# Antibody variants against an ArsR family regulator

The starting design is an antibody Fv modelled against an ArsR family transcriptional regulator from Alphaproteobacteria. It sits over a short target loop and the helices around it.

Target sequence: MNKVFDALSHPIRREVLELLKSGGMTAGELADRFPVSKPTMSGHFAKLKEAGLIHGENRKGSVVYSLNMSTLEEALHGFMGRVGIGAVPGTAQDASASTTGRDPTEGKEST

Starting design: VH: EVQLVQSGAEVKKPGASVKVSCKASGYTLTNFTIHWVRQAPGQGLEWIGGINPRNGITIYRRKFQGRVTMTADTSTSTVYMELSSLRSEDTAVYYCARWQKSALDYWGQGTLVTVSS VL: DVQVTQSPSSLSASVGDRVTITCRSSQSLEDEDGDQFLSWYLHKPGKAPQLLIYEASKRFSGVPDRFSGSGSGTDFTLTISSLQPEDFATYYCMQSFDDPLTFGQGTKVEIK

In silico complex, binder last:
């Protein structure tokens, strides 16, 4: 659970998950979408993989990343149950998506 | 053909702000990030920062943090860089450039910004 | 910040000469896959910079094959095998291994 929320704390990692909603993408395709170095993006992919939020699959020498939605749902649902939210099924994903406000440059500067 | 076309030269007084535009054509703006680089007279190239036009995620070089703002208007395929609290040392040619494969592959023609009293 | 230093700062050469410019990084620019995060640019006054080489050794589309890049880790080289009149310019390396992106100070190639 802590790894999932830590992974979601960074705006780049949240945008990676958004991009993967439409299907799998290679590491290079994802990295080209961000104004940071590709090695820095590899660190973000590693944090998402460690949290179980993405899965990598080797296809003819290219790693294709795909979203693991069940892991995200389980973490959010578990947290909402602990604080008494979720008496109405299926609201956790919508609630987390509505709170955006972190400066995207803050995460880059810390490395 | 990929092109980045920038707005024209500007003359500003110290303490003012400048906003430079960079219009992209020949590709889909939201598929690539745009970076800004400047060159002061007699100096080398200096990276300022970059923006993801799809969602507005930015990174700024630390020395510009707090004075630079990058934005995008996807409906006009245009990115903007605004630099505030201008000083004479901000006199430079400002370039936008497209990021691909960890390099800056296509560049705008440059915008001269002159800061003088 | 990763620093890159070019050598020489300037040089004089004739058409047809072989020109070599070096770029040295304060840390390795190699990732775990062996990719090298260094690129080379040509810049003439009044013109936009032009990408020549990316990933240390890969020629960008439309760049003549007299331009070549080599090196790995901390030491990189741009070579112009036979200098042409249009090649008199300032050349920059840029590291893209870590943020902020940083350029070398430039190497001015002048006609002798």
């Amino acid at each position: 659970m802590n790894k999932v929320f830590d992974a979601l704390s960074h705006p780049i990692r949240r945008e990676v998950l958004e991009l993967l909603k439409s299907g799998g993408m290679t590491a290079g395709e994802l990295a080209d979408r961000f104004p940071v170095s590709k090695p820095t993006m590899s660190g973000h992919f590693a944090k998402l993989k460690e949290a179980g939020l993405i899965h990598g699959e080797n296809r003819k020498g290219s790693v294709v990343y795909s979203l693991n939605m069940s892991t995200l749902e389980e973490a959010l649902h578990g947290f909402m149950g602990r604080v008494g939210i979720g008496a109405v099924p299926g609201t956790a994903q919508d609630a987390s998506a509505s709170t955006t406000g972190r400066d995207p440059t803050e995460g880059k500067e810390s490395t | 053909e990929v092109q980045l076309v920038q707005s024209g030269a500007e003359v500003k007084k110290p303490g003012a702000s400048v906003k430079v535009s960079c219009k992209a054509s020949g590709y889909t703006l939201t598929n690539f990030t745009i970076h800004w680089v400047r060159q002061a007279p007699g100096q080398g190239l200096e990276w300022i920062g970059g923006i993801n036009p799809r969602n507005g995620i930015t990174i700024y070089r630390r020395k510009f943090q707090g004075r630079v703002t990058m934005t995008a208007d996807t409906s006009t395929s245009t990115v903007y860089m605004e630099l505030s609290s201008l000083r004479s040392e901000d006199t430079a040619v400002y370039y936008c450039a497209r990021w691909q494969k960890s390099a800056l592959d296509y560049w705008g023609q440059g915008t001269l910004v002159t800061v003088s009293s | 910040d990763v620093q890159v230093t070019q050598s020489p700062s300037s040089l004089s050469a004739s058409v047809g000469d072989r020109v070599t410019i070096t770029c040295r990084s304060s840390q390795s620019l190699e990732d775990e896959d062996g990719d090298q995060f260094l690129s080379w640019y040509l810049h003439k006054p009044g013109k936009a910079p032009q990408l020549l080489i990316y990933e240390a050794s890969k020629r960008f589309s439309g760049v003549p094959d007299r331009f070549s890049g080599s090196g790995s880790g901390t030491d990189f080289t741009l070579t112009i095998s036979s200098l042409q009149p249009e090649d008199f310019a300032t050349y920059y390396c840029m590291q893209s291994f870590d943020d902020p992106l940083t350029f070398g100070q430039g190497t001015k190639v002048e006609i002798k």

Numbering is sequential along each chain and follows no antibody scheme. The target loop runs from Phe34 to Ser37, and heavy-chain Thr33, His35 and Ile59 gather around its Pro35. CDR-H2 also reaches the target helix bearing Ile12, Glu15 and Leu19, while CDR-H3 hydrogen-bonds to target Asp32 and the Phe34 backbone. The light chain covers target Val36 through Pro39.

All structures and outcomes here are computed predictions, untested by experiment. Each mutant is compared with the template, meaning the best design so far.

## Heavy-chain N55M

What happens when methionine replaces Asn55 in CDR-H2?

Result: Predicted affinity is higher, and this mutant becomes the template. Asn55 both touches and hydrogen-bonds to target Glu15. Methionine keeps the contact without the bond, and nearby heavy-chain Ile57 gains a contact with target Phe34. The hydrogen bond appears dispensable, perhaps because water serves the glutamate equally well.

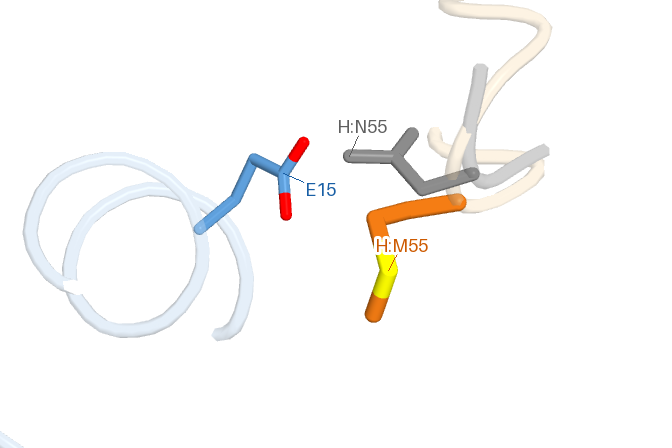
Heavy-chain N55M beside target Glu15, with the old side chain gray, the new one orange and target residues blue. These views use one predicted model apiece and draw its polar contacts as dashes; the text counts only contacts that most of the models share.

## Light-chain F37M

How does methionine compare with Phe37 in CDR-L1?

Result: The mutant scores level with the template, which stays. The ring lies against target Lys38 and Pro39, whereas methionine reaches only Lys38. Light-chain Asp31 gains a salt bridge to that lysine, but light-chain Asp99 loses its hydrogen bond to the target Ser37 backbone. These shifts may cancel.

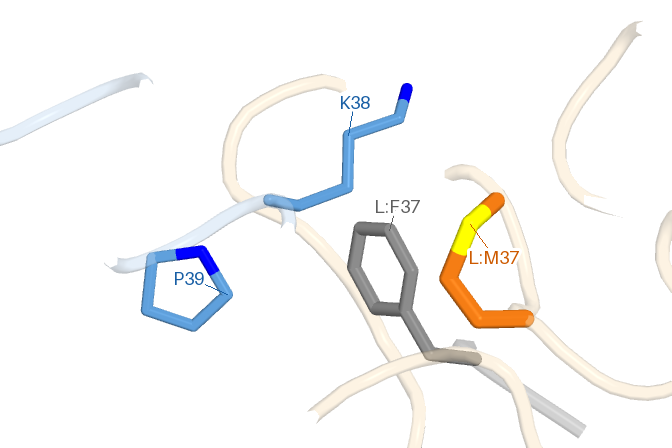
Light-chain F37M with target Lys38 and Pro39.

## Heavy-chain R54K

What does exchanging Arg54 for lysine do in CDR-H2?

Result: Predicted affinity is essentially unchanged, so arginine remains. Both residues rest against target Glu15 and form a salt bridge with it, suggesting that either positive group serves. Elsewhere, some contacts form, including a salt bridge from light-chain Asp31 to target Lys38, while others lapse, including the backbone hydrogen bond from light-chain Phe97 to target Ser37.

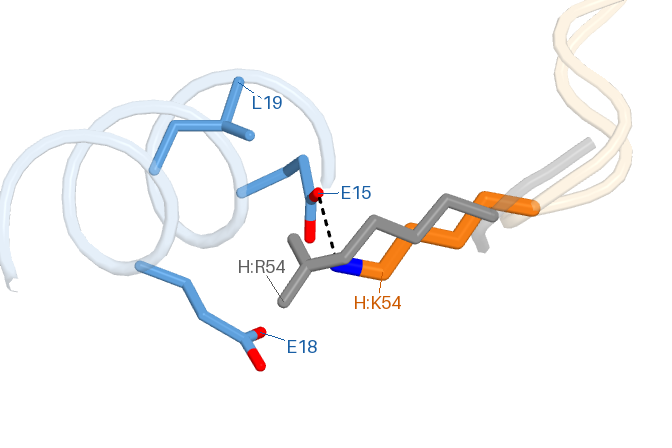
Heavy-chain R54K with target Glu15, Glu18 and Leu19.

## Heavy-chain N52Y

What follows when Asn52 in CDR-H2 becomes tyrosine?

Result: The mutation is predicted to be harmless but no help, and it is not kept. Asparagine hydrogen-bonds to the backbone of target Arg33. Tyrosine bonds to target Glu15 instead and lies against Glu15, Arg33 and Phe34. Heavy-chain Thr33 takes over the bond to the Arg33 backbone but loses its packing against Arg33 and Phe34, so the ring seems mostly to redistribute contacts.

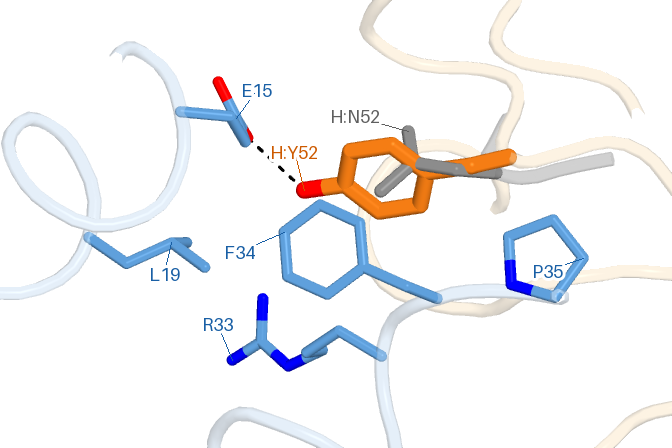
Heavy-chain N52Y with target Glu15, Leu19, Arg33, Phe34 and Pro35.

## Heavy-chain N52W

How does tryptophan fare at the same position?

Result: This mutant scores far below the template and is set aside. Asparagine has a defined bond to the target Arg33 backbone, but the tryptophan mutant cannot be placed reliably on the target, so its contacts are unknown. The rigid double ring may be too large for the space between the target's helix and loop.

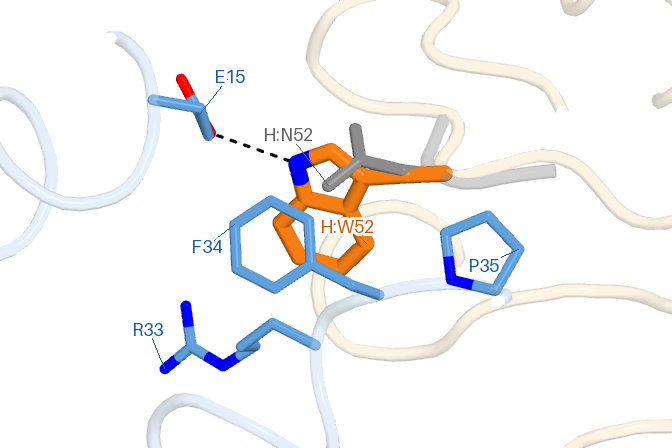
Heavy-chain N52W with target Glu15, Arg33, Phe34 and Pro35.

## Heavy-chain N52M

And what does methionine do in place of Asn52?

Result: It is expected neither to help nor to hurt, and asparagine stays. Methionine trades the hydrogen bond to the target Arg33 backbone for packing against target Glu15 and Phe34. A few other contacts fade, including that of heavy-chain Ile57 with target Pro11. As with tyrosine, the new packing seems only to repay what is lost.

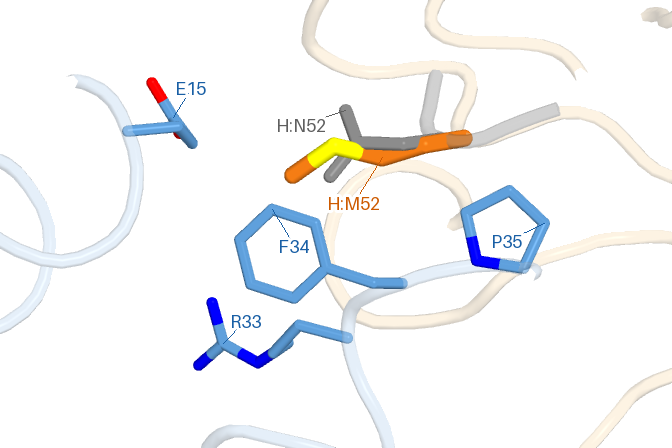
Heavy-chain N52M with target Glu15, Arg33, Phe34 and Pro35.

## Heavy-chain M55A

What is the effect of shortening Met55 in CDR-H2 to alanine?

Result: The mutant scores above the template and replaces it. Alanine still touches target Glu15, and across the interface light-chain Asp99 gains a hydrogen bond to target Thr40. The order here is thus alanine, then methionine, then asparagine. A plausible reading is that a methyl group supplies enough contact without burying a polar amide or immobilizing a long side chain.

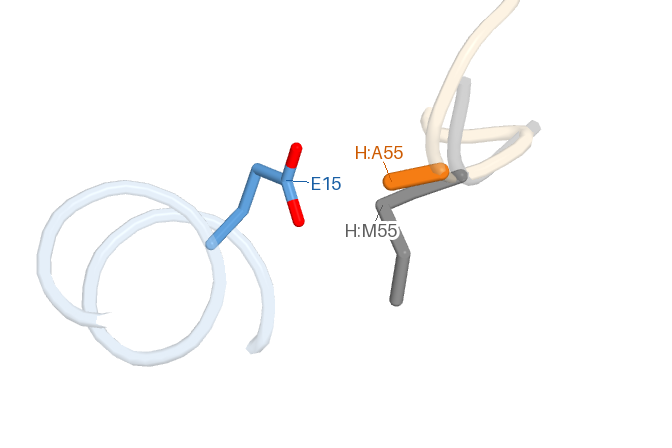
Heavy-chain M55A beside target Glu15.

## Heavy-chain I59V

What comes of trimming Ile59 in CDR-H2 to valine?

Result: Predicted affinity holds steady, and the template keeps isoleucine. Isoleucine touches target Pro35 and Val36, while valine, one carbon smaller, touches only Pro35. The extra reach to Val36 apparently adds little.

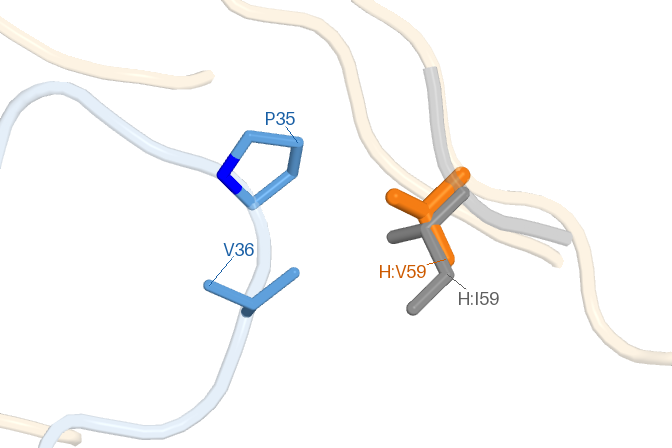
Heavy-chain I59V with target Pro35 and Val36.

## Heavy-chain T33A + Q100K

What happens when Thr33 in CDR-H1 becomes alanine and Gln100 in CDR-H3 becomes lysine?

Result: Predicted affinity is much higher, and both mutations enter the template. Threonine lies against target Arg33, Phe34 and Pro35. Alanine keeps the latter two contacts, and its backbone hydrogen-bonds to the backbone of target Asp32. Heavy-chain Phe32 now meets target Asp32 as well, and heavy-chain Asn52 settles against target Arg33 and Phe34. Hydrogen bonds are lost between the heavy-chain Asn31 backbone and target Arg33, and between light-chain Asp99 and target Thr40.

Heavy-chain position 100 only grazes target Asp32, whether as glutamine or lysine. The contacts suggest that the smaller alanine lets CDR-H1 sit closer, but lysine could also attract the aspartate from a distance. Neither mutation is tried alone, so the gain belongs to the pair.

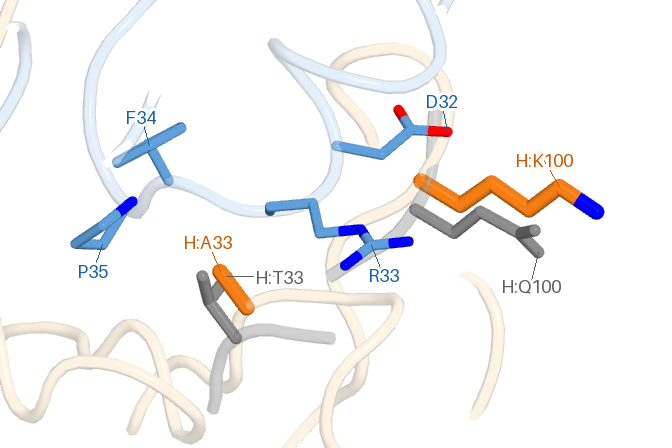
Heavy-chain T33A + Q100K with target Asp32, Arg33, Phe34 and Pro35.

## Heavy-chain H35F + I59Y

How does the design respond to phenylalanine for His35 in CDR-H1 together with tyrosine for Ile59 in CDR-H2?

Result: The pair scores about the same as the template and is not adopted. Phe35 meets target Pro35 as histidine does, and Tyr59 covers target Pro35 and Val36 as isoleucine does. Light-chain Asp99 adds a contact with target Ser37 and a hydrogen bond to Thr40. Aromatic rings often pair well with proline, but this proline may already be adequately covered.

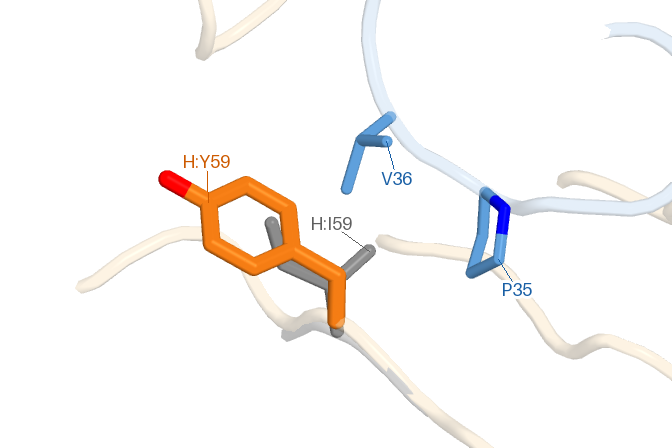
Heavy-chain I59Y with target Pro35 and Val36.

## Heavy-chain F32Y

What does adding a hydroxyl to Phe32 in CDR-H1 do?

Result: The mutation is predicted to be neutral, leaving the template as it is. Either ring rests against target Asp32. The hydroxyl finds no hydrogen-bond partner on the target, which probably explains the tie.

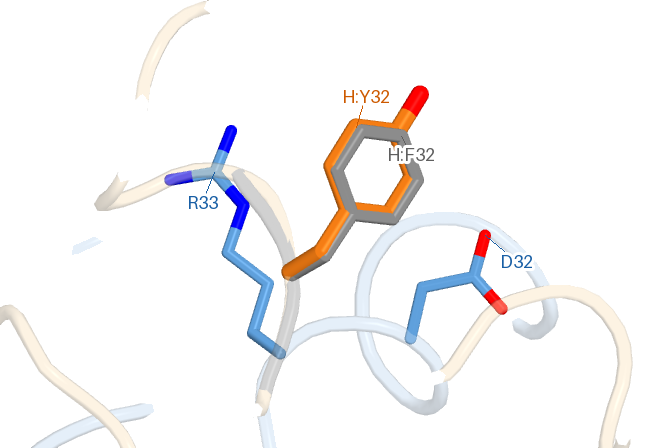
Heavy-chain F32Y with target Asp32 and Arg33.

## Light-chain D99K

What if lysine reverses the charge of Asp99 in CDR-L3?

Result: Predicted affinity is about the same, and aspartate is retained. Aspartate touches target Val36 and hydrogen-bonds to the Ser37 backbone, whereas lysine makes no lasting contact. Heavy-chain Trp99 also loses its bond to the target Ala31 backbone. The contacts do not explain why these losses carry no apparent cost.

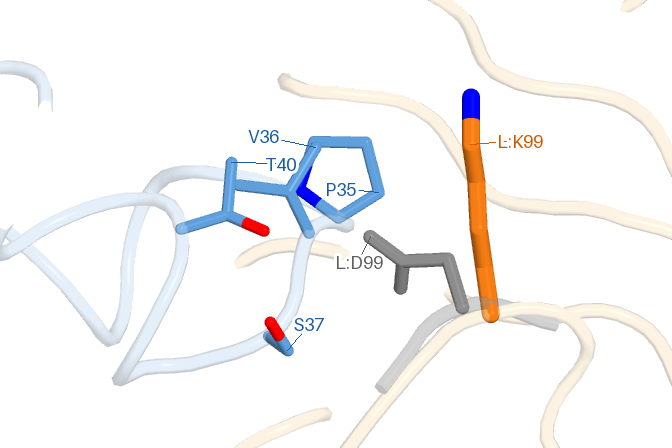
Light-chain D99K with target Pro35, Val36, Ser37 and Thr40.

## Heavy-chain K100Y + light-chain F37D

How do tyrosine for Lys100 in CDR-H3 and aspartate for Phe37 in CDR-L1 fare together?

Result: The mutant scores on a par with the template, and neither mutation is carried forward. Tyrosine, like lysine, only brushes target Asp32. Aspartate gives up most of the phenylalanine's contact with target Lys38 and Pro39, while light-chain Asp31, Asp33 and Asp35 gain salt bridges to Lys38. Charge pairing may make up for the lost packing, although the effects of the two mutations cannot be separated.

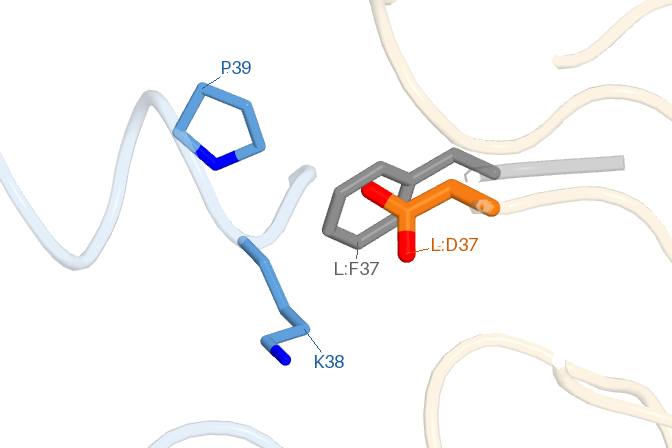
Light-chain F37D with target Lys38 and Pro39.

## Heavy-chain H35R

What happens with arginine in place of His35 in CDR-H1?

Result: The change is predicted to be harmless, without benefit, so histidine stays. Arginine preserves the contact with target Pro35 and adds a hydrogen bond to the Val36 backbone. Heavy-chain Asn31 regains its backbone bond to target Arg33, but heavy-chain Asn52 loses touch with target Phe34, and heavy-chain Trp99 loses its bond to target Ala31. Gains and losses appear to balance.

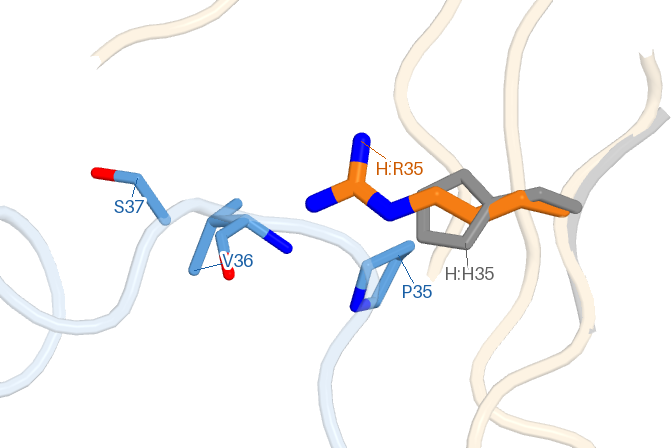
Heavy-chain H35R with target Pro35, Val36 and Ser37.

## Light-chain F37Y

How does tyrosine compare with Phe37 in CDR-L1?

Result: No real change in affinity is expected, and the template stands. Both rings lie against target Lys38 and Pro39, and the hydroxyl adds no new interaction, so the two seem interchangeable here.

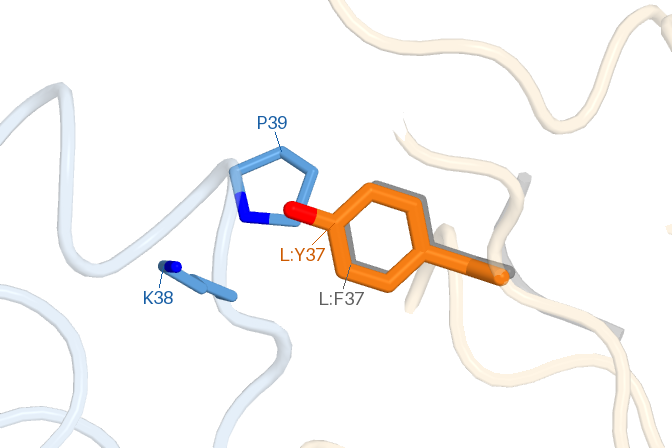
Light-chain F37Y with target Lys38 and Pro39.

## The final design

The best design in the series carries heavy-chain T33A + N55A + Q100K with the light chain unchanged. It scores far above the starting design, and its interface is predicted with confidence.

Final design: VH: EVQLVQSGAEVKKPGASVKVSCKASGYTLTNFAIHWVRQAPGQGLEWIGGINPRAGITIYRRKFQGRVTMTADTSTSTVYMELSSLRSEDTAVYYCARWKKSALDYWGQGTLVTVSS VL: DVQVTQSPSSLSASVGDRVTITCRSSQSLEDEDGDQFLSWYLHKPGKAPQLLIYEASKRFSGVPDRFSGSGSGTDFTLTISSLQPEDFATYYCMQSFDDPLTFGQGTKVEIK

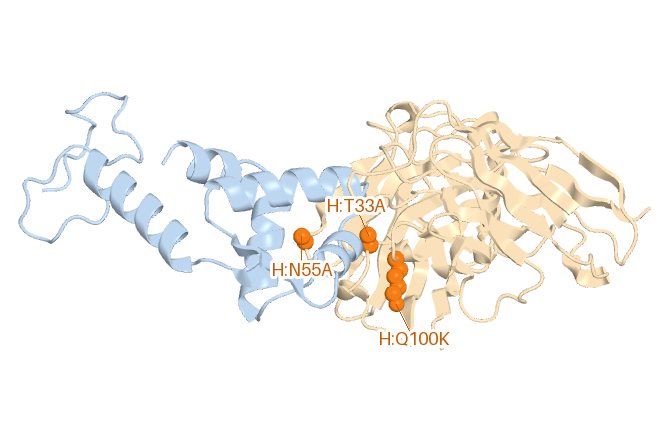
The whole final complex, with the target pale blue, the binder pale orange and the side chains of heavy-chain T33A + N55A + Q100K as orange spheres.

## What does this target want from a binder?

The predictions favor a close fit along target Asp32 to Pro39, with hydrogen bonds to the target backbone and packing around Phe34 and Pro35. Heavy-chain Ala33, Asn52 and Trp99 supply such bonds, and heavy-chain Ala33, His35 and Ile59 surround the proline. Alanine at heavy-chain 33 is favored in combination with lysine at 100. Heavy-chain positions 35 and 59 accept several side chains, all of which keep contact with Pro35.

At the target's Glu15 helix, the predictions favor a small nonpolar residue at heavy-chain 55, beside the packing supplied by Ile57. Arginine and lysine at heavy-chain 54 serve equally well as the salt-bridge partner.

The light chain meets target Ser37 to Pro39 through Phe97 and Phe37. Its positions 37 and 99 appear tolerant, but none of the replacements tried brings a predicted gain.

The clearest thing to avoid is tryptophan at heavy-chain 52, where asparagine, methionine and tyrosine all fit. Asparagine at heavy-chain 55 is also disfavored despite its hydrogen bond. Overall, the predictions favor compact side chains at heavy-chain 33 and 55 and show no reward for extra bulk around the target loop.